Biochemist: The target is holo-[acyl-carrier-protein] synthase from Ignavibacteria, and the binder is a nanobody.
Target sequence: MIVGTGVDIIEIDRIQKSIERYEDRFLNKIYTPTEIEYCSAKADKYRRFAARWAIKEAVYKALMKFDETIAWKDISVKNDSDGAPVLEELEKITRIKEMGISVHITLSHSNNYAVAMAIAEK
Starting nanobody: QVQLQESGGGLVQAGGSLRLSCAASGSTISNYVVDWDRQAPGKQRELVATIFSDGTTDYADSVKGRFTISRDNAKNTVYLQMNSLKPEDTAVYYCNAFDVVFRRGLLSYWGQGTQVTVSS

Predicted complex (target, then binder):
């Protein structure tokens, strides 16, 4: 049964401009060290940071009624062996799974936008 | 949300000084990262100086040693002291308040700008 949904869209250049202006002060507020290391190593790093922003917002919207204390860094994205984005099992995500809630994420992007969706099911 | 009102621009001779003010209302300015940007005719807007919420500052290389950004929390105002002005400092100067808030996104509030003209 679907128990939560979330979607978010962000312009990639808004993320790019914020990173260019504020560098680590912006990045460290939003992203985990794992995410920063992964994204910063890529030629398309701004697209990847924007996608993670969208995933974090979408996941929060899908999970907020179960734990409203979830913040930016409680939602950490890594990639599986096929390159697909998956949630790192940090403390709050582990607690959600222990409640019997499965979280599914997907993303897409164009030249200008990143979009993400999250579905919580029980 | 915050509203920003710039003042202190004008015409000044090369080598002179001006102090720009960015007065904030509707919210406490020290909660934001505050920038001064400038835009000369036919050029892209460029970052000049930043003051972070913790009070640390940063400057563009072209203005280091000549410009000082500061904050007066009692007056809810950010200043740009511009010394040793050069004709290439001629631009419209804008202040911006920036924050990143989970669920609200990237928050950016701009003033209307103030003209600084440096004559040779």
């Amino acid at each position: 049964m679907i128990v939560g949904t979330g979607v978010d869209i962000i312009e990639i250049d808004r993320i790019q401009k914020s990173i260019e202006r504020y560098e680590d002060r912006f990045l460290n507020k939003i992203y985990t060290p794992t995410e920063i290391e992964y994204c910063s190593a890529k030629a398309d790093k701004y697209r990847r940071f924007a996608a993670r922003w969208a995933i974090k917002e979408a996941v929060y919207k899908a999970l907020m009624k179960f734990d409203e204390t979830i913040a930016w860094k409680d939602i950490s994205v890594k990639n599986d062996s096929d390159g697909a984005p998956v949630l790192e099992e940090l403390e709050k995500i582990t607690r959600i799974k222990e409640m019997g809630i499965s979280v599914h994420i997907t993303l897409s992007h164009s030249n200008n936008y990143a979009v993400a969706m999250a579905i919580a099911e029980k | 949300q915050v509203q920003l009102q710039e003042s202190g621009g004008g015409l000044v001779q090369a080598g002179g000084s001006l102090r720009l003010s960015c007065a904030a209302s509707g919210s406490t300015i020290s909660n934001y990262v505050v920038d001064w940007d400038r835009q000369a005719p036919g050029k892209q807007r460029e970052l000049v100086a930043t003051i972070f919420s913790d009070g640390t500052t940063d400057y563009a290389d072209s203005v280091k040693g000549r410009f000082t950004i500061s904050r007066d929390n009692a007056k809810n105002t950010v200043y740009l002291q511009m010394n040793s002005l050069k004709p290439e400092d001629t631009a419209v100067y804008y202040c911006n308040a920036f924050d990143v808030v989970f669920r609200r996104g990237l928050l950016s509030y701009w003033g209307q700008g103030t003209q600084v003209t440096v004559s040779s």
Structures and outcomes alike are computed, not measured, so every effect on binding here is a prediction. The starting design is the first reference. What happens with V33I/L106F? V33, in CDR1, rests against the target's Y22. L106, in CDR3, packs against the target's R14, F26 and W53, and its backbone hydrogen-bonds to R14.

Structural biologist: This variant is predicted to bind more tightly, so it becomes the reference. I33 still sits on Y22. F106 keeps R14, F26 and W53 and adds I10 and I15, although the backbone hydrogen bond is lost, as is F98's contact with F26. The larger nonpolar surface of F106 may help in this setting, but the two mutations came together.

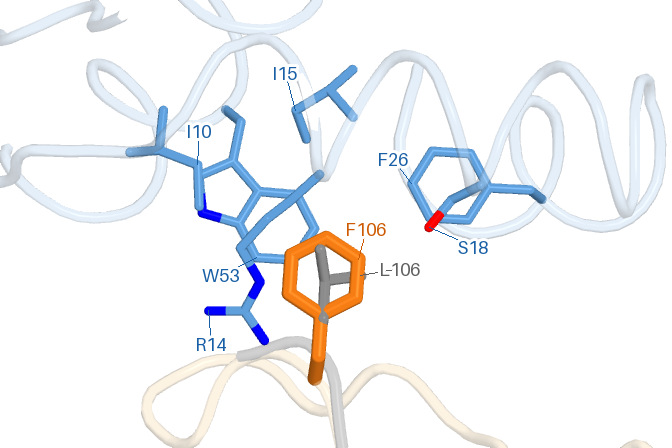
L106F with the target's I10, R14, I15, S18, F26 and W53; the old side chain is gray, the new one orange and the target blue. Dashes in these pictures mark polar contacts in a single prediction; the text counts only contacts that most of the models share.

Biochemist: Next is F102Y/F106P, both in CDR3. F102 packs against K56, E57, Y60, A71 and W72 of the target, while F106 holds the contacts just described.

Structural biologist: By the score, it is inferior to the reference, which stays. The whole pose shifts: Y102 has no lasting contact with the target, and P106 only grazes R14. D99 also loses its salt bridge with K29, though D54 gains one. Losing nonpolar contact at both positions is a plausible reason.

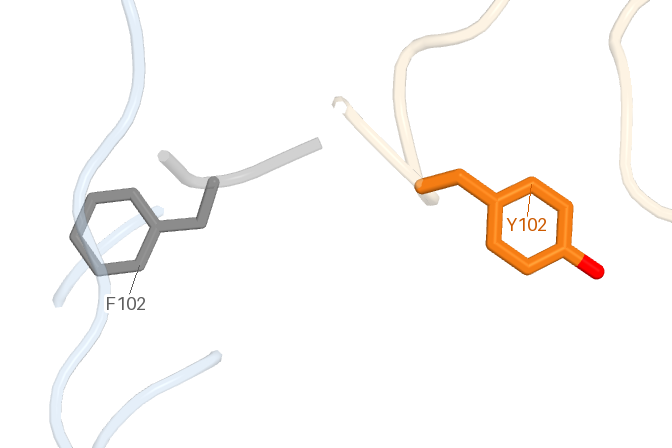
F102Y, with the old binder laid onto the new pose; no target residue is close enough to be drawn.

Biochemist: Now T56P/G105Y. T56, in CDR2, hydrogen-bonds to the target's R25. G105, in CDR3, makes only slight contact with W53.

Structural biologist: The variant is predicted to bind much more weakly, and the reference is unchanged. The model gives no trustworthy placement, so there are no new contacts to interpret. P56 cannot replace the threonine side chain's hydrogen bond, which may contribute, but Y105 changed at the same time.

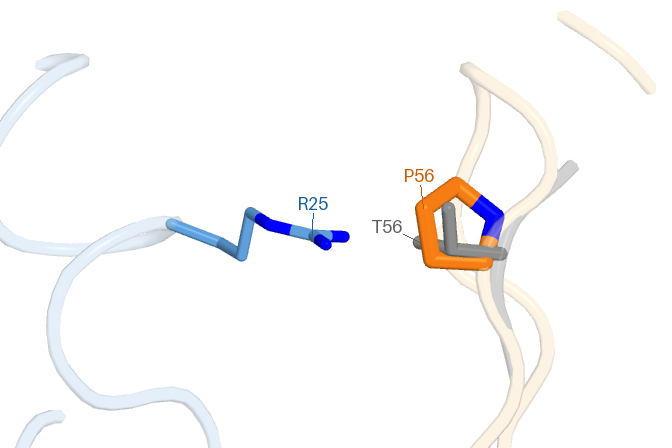
T56P, with the variant laid onto the earlier design's pose, and the target's R25.

Biochemist: N96K/V101E/R103K changes three CDR3 residues. N96 lightly touches Y22, and V101 lightly touches E57 and W72. R103 packs on Y60 and hydrogen-bonds to it, while its backbone hydrogen-bonds to E57.

Structural biologist: Far inferior by the score; the reference stands. K96 lies near the target's R21, E101 keeps only a faint contact with W72, and K103 has just light contact with Y60 and E68. D99's salt bridge with K29 is gone too. Repulsion between K96 and R21, both positively charged, probably hurts, though its share cannot be separated out.

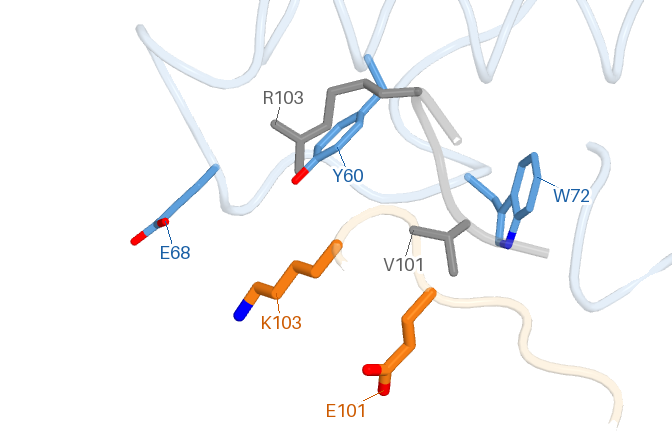
R103K and V101E, with the old binder laid onto the new pose, and the target's Y60, E68 and W72.

Biochemist: What about G105N/F106R? G105 still has only its slight contact with W53, and F106 packs among I10, R14, I15, F26 and W53.

Structural biologist: Predicted binding is much weaker, so nothing carries forward. Neither new side chain can be placed reliably. R106 would bring a positive charge to a largely nonpolar patch that also holds the target's R14, a likely mismatch.

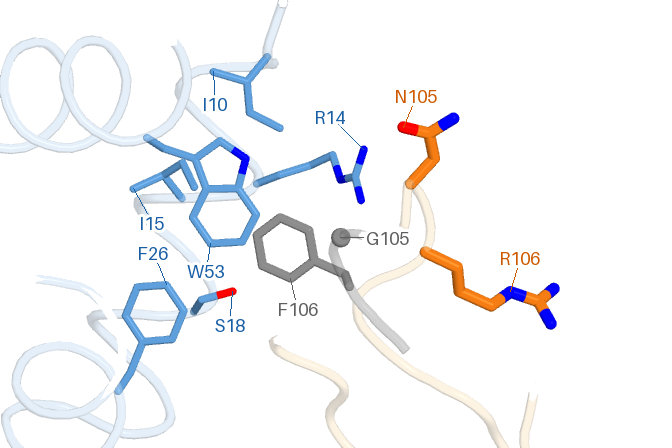
F106R and G105N with the target's I10, R14, I15, S18, F26 and W53.

Biochemist: T56V/F98Y/G105S spans CDR2 and CDR3. T56 hydrogen-bonds to R25, F98 packs on Y22, and G105 brushes W53.

Structural biologist: This one also falls far below the reference, which is kept. No dependable pose emerges. V56 cannot make threonine's side-chain hydrogen bond, which may matter, but three simultaneous mutations leave the cause open.

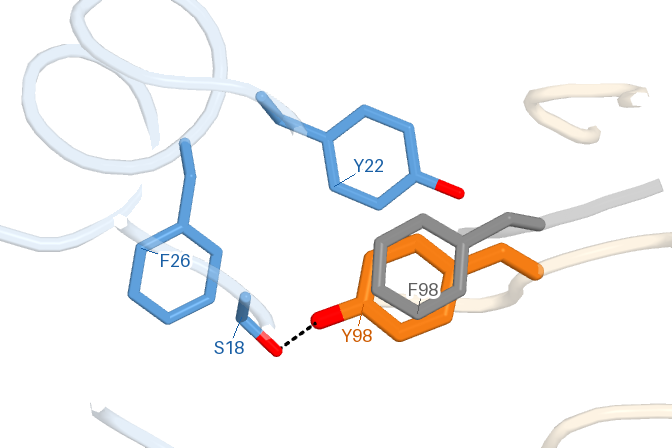
F98Y with the target's S18, Y22 and F26.

Biochemist: D54N is a single mutation in CDR2. In the current reference, D54 has no lasting contact with the target.

Structural biologist: Even so, the variant is predicted to bind much more weakly, and the reference remains. N54 makes no lasting contact either, while T50 gains Y22 and F98 gains F26. The contacts do not explain the drop.

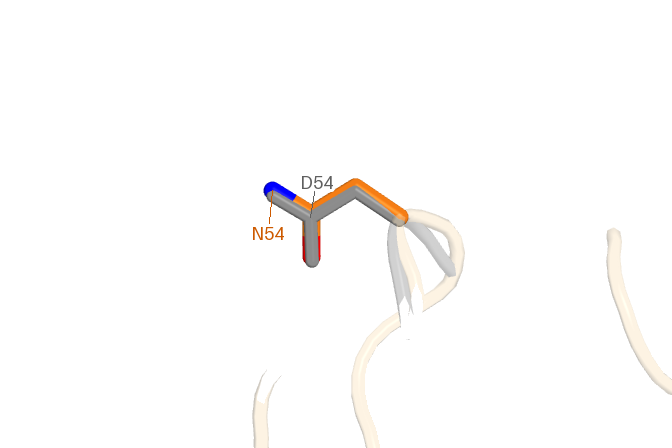
D54N, with the old binder laid onto the new pose; no target residue is close enough to be drawn.

Biochemist: Then D54G/R103I/S108E. D54 and S108 lack lasting target contacts. R103 has its backbone hydrogen bond to E57, plus side-chain packing and a hydrogen bond with Y60.

Structural biologist: Superior by the score, and the new reference. I103 keeps the backbone bond to E57 and packs on Y60 and K61. E108 now packs on Y22 and hydrogen-bonds to it, N96 also engages Y22, and D35 forms a salt bridge with R25. E108's polar contact may well help, but no single mutation can claim the gain.

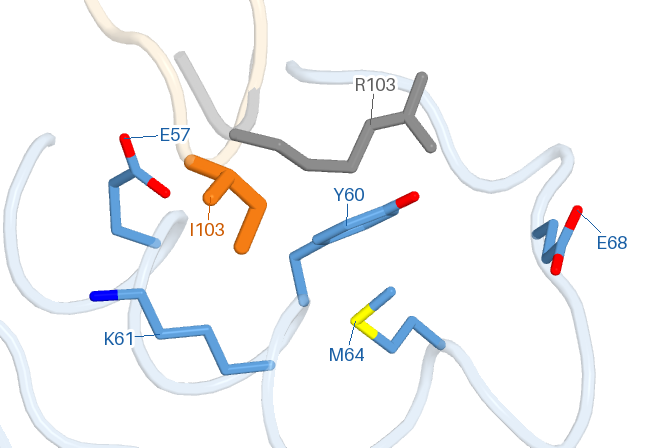
R103I with the target's E57, Y60, K61, M64 and E68.

Biochemist: F106L returns position 106 to the starting residue. In the new reference, F106 packs on Y22 and F26.

Structural biologist: The prediction is tighter binding, so F106L is carried forward as the reference. Yet L106 touches S18, Y22 and W53 only lightly. Elsewhere, I103 gains M64. The contacts at 106 do not account for the gain; the preferred nonpolar residue here seems to depend on the rest of the interface.

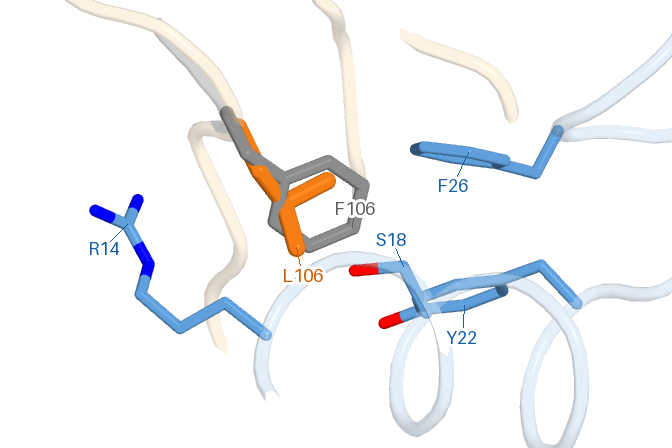
F106L with the target's R14, S18, Y22 and F26.

Biochemist: G105S now comes alone. G105 lightly touches W53 and E57.

Structural biologist: On its own, it is predicted to bind much more weakly, and the reference holds. The model finds no reliable placement for S105. Glycine has no side chain, so even serine's small, polar one may be unwelcome here.

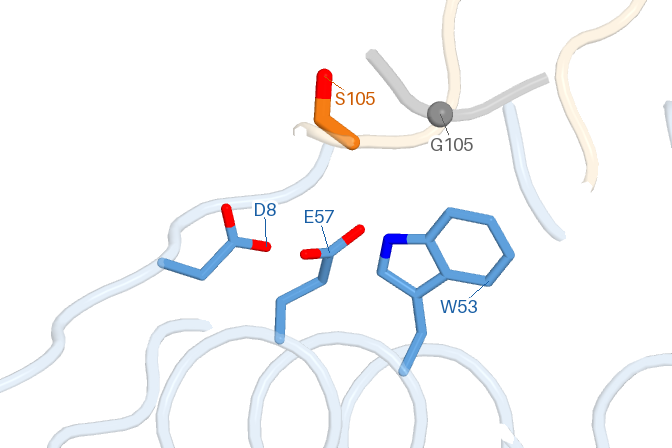
G105S with the target's D8, W53 and E57.

Biochemist: F102P/I103L/E108D touches three CDR3 positions. F102 packs on K56, E57, Y60, A71, W72 and I75. I103 packs on Y60, K61 and M64, with its backbone bonded to E57. E108 packs on Y22 and hydrogen-bonds to it.

Structural biologist: Inferior by the score; the reference does not change. L103 and D108 preserve their predecessors' contacts, but P102 keeps only Y60 and W72. T50 also loses R25. Proline's smaller nonpolar surface is the likeliest weakness, though the mutations were not tested separately.

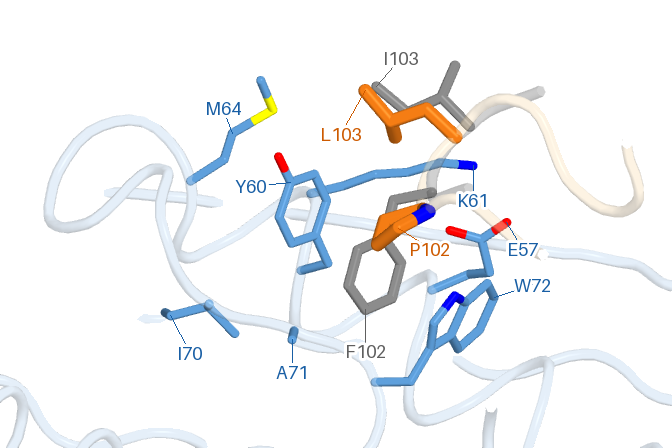
F102P and I103L with the target's E57, Y60, K61, M64, I70, A71 and W72.

Biochemist: Consider F52Y/E108L. F52, in CDR2, packs on R25, and E108 has its packing and hydrogen bond with Y22.

Structural biologist: Predicted binding weakens greatly, so the reference stays. Y52 still packs on R25 and L108 still packs on Y22, but the hydrogen bonds from 108 and N96 to Y22 disappear. Leucine's nonpolar side chain cannot replace glutamate's hydrogen bond, a plausible part of the loss.

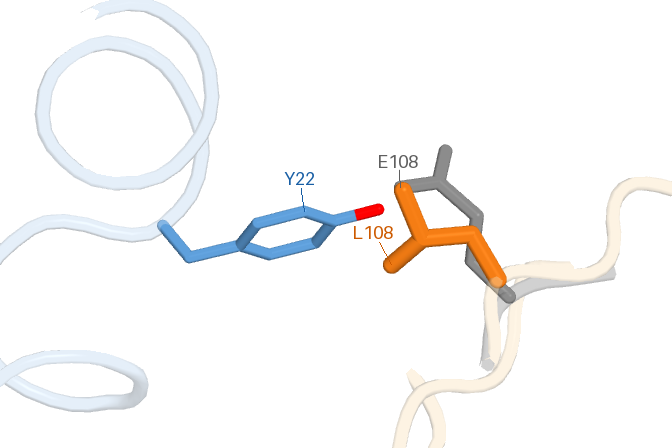
E108L with the target's Y22.

Biochemist: T50M/G105L/E108W comes next. T50, in CDR2, packs on R25, G105 grazes W53 and E57, and E108 engages Y22 as before.

Structural biologist: It scores far below the reference, which is retained. None of the three new residues has a dependable position. L105 adds bulk where glycine has no side chain, a possible problem, but the combination hides each contribution.

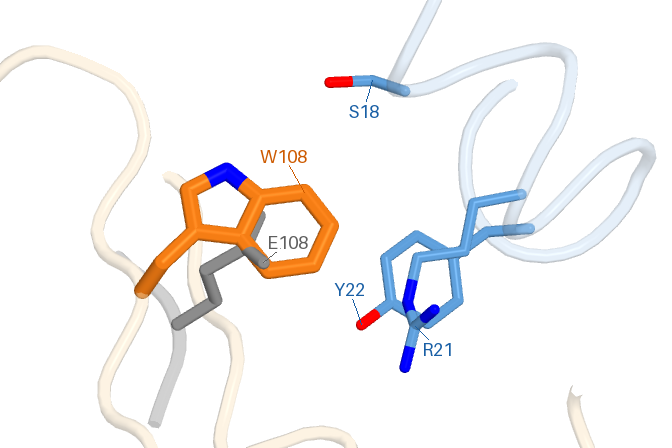
E108W with the target's S18, R21 and Y22.

Biochemist: And G105I/L106E? G105 has those same slight contacts, while L106 lightly touches S18, Y22 and W53.

Structural biologist: Much weaker binding is predicted, and the reference is untouched. Again the placement cannot be trusted. Isoleucine's bulk at 105 may be one difficulty and glutamate's charge at 106 another; the pair does not separate them.

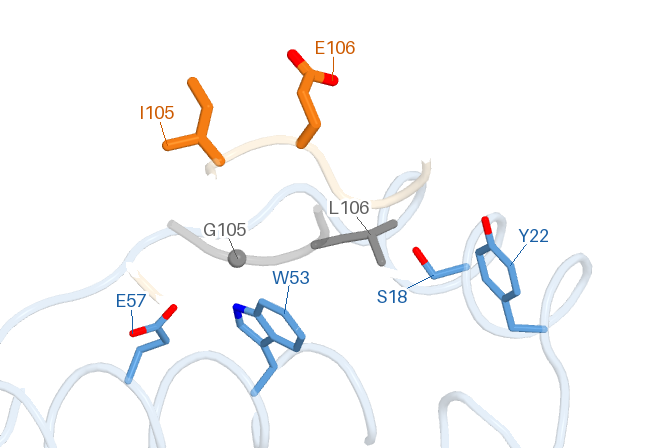
L106E and G105I, with the variant laid onto the earlier design's pose, and the target's S18, Y22, W53 and E57.

Biochemist: F102Y/L106F puts tyrosine at 102 again, this time with phenylalanine at 106. F102 has its broad contact from K56 to I75, and L106 its light ones.

Structural biologist: Far inferior by the score, leaving the reference in place. Neither new side chain is confidently placed. Tyrosine's added polar group may fit poorly at a mainly nonpolar contact, but L106F could also be responsible.

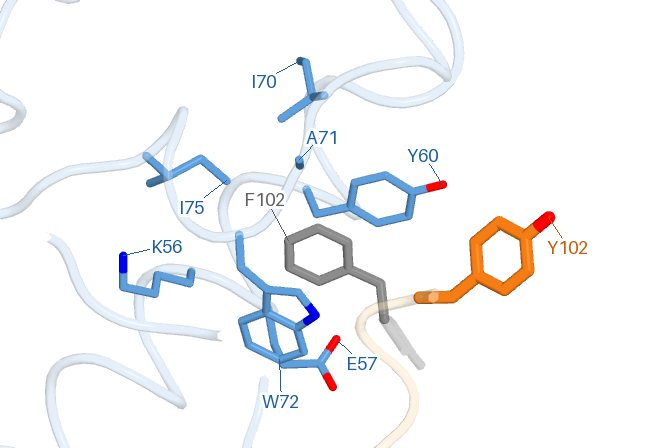
F102Y, with the variant laid onto the earlier design's pose, and the target's K56, E57, Y60, I70, A71, W72 and I75.

Biochemist: F102L changes only that CDR3 residue, with F102 still packed on K56, E57, Y60, A71, W72 and I75.

Structural biologist: It is predicted to bind about as tightly as the reference, which is kept. L102 retains E57, Y60, A71 and W72 but gives up K56 and I75. I33 gains R25, while I103 loses M64. Leucine is also nonpolar, which probably preserves enough of the contact.

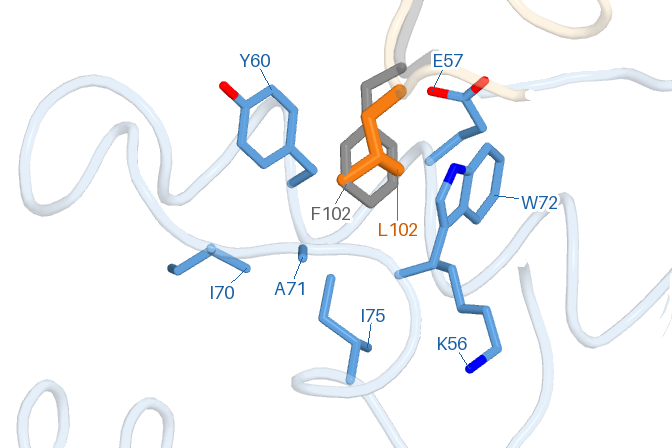
F102L with the target's K56, E57, Y60, I70, A71, W72 and I75.

Biochemist: Which design is best overall?

Structural biologist: The reference set by F106L. It differs from the starting design by V33I/D54G/R103I/S108E, with L106 restored, and is predicted to bind far more tightly than that design. Its modelled interface is confident.
Final nanobody: QVQLQESGGGLVQAGGSLRLSCAASGSTISNYIVDWDRQAPGKQRELVATIFSGGTTDYADSVKGRFTISRDNAKNTVYLQMNSLKPEDTAVYYCNAFDVVFIRGLLEYWGQGTQVTVSS

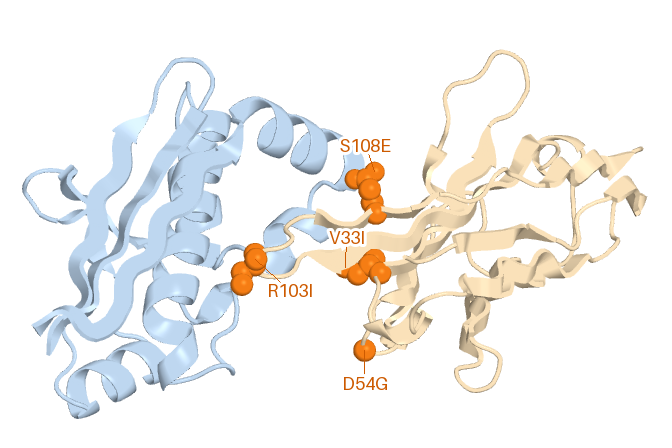
The whole final complex, with the target pale blue, the binder pale orange and the side chains that differ from the start as orange spheres.

Biochemist: So what does this target want from a binder?

Structural biologist: The predictions favor acids facing its basic helix: in the final model, the binder's D35, D37 and D99 pair with the target's R25, R21 and K29. Those acids were never mutated, so their value is inferred from contacts alone.

In CDR3, V100 packs among F26, I30, W53 and W72. Position 102 favors a broad nonpolar side chain: phenylalanine and leucine score alike, while tyrosine and proline appear only in weaker combinations. Isoleucine at 103 suits Y60, K61 and M64, and glutamate at 108 suits Y22; leucine or tryptophan at 108 accompanies large predicted losses.

Glycine at 105 is best kept: serine alone is costly, and every bulkier replacement sits in a poor combination. Position 106 favors leucine in the final setting; arginine, glutamate and proline all appear in weaker variants. Lysine at 96 is best avoided near R21. At 54, asparagine alone is unfavorable, while glycine is accepted alongside other mutations, for reasons the contacts leave unclear.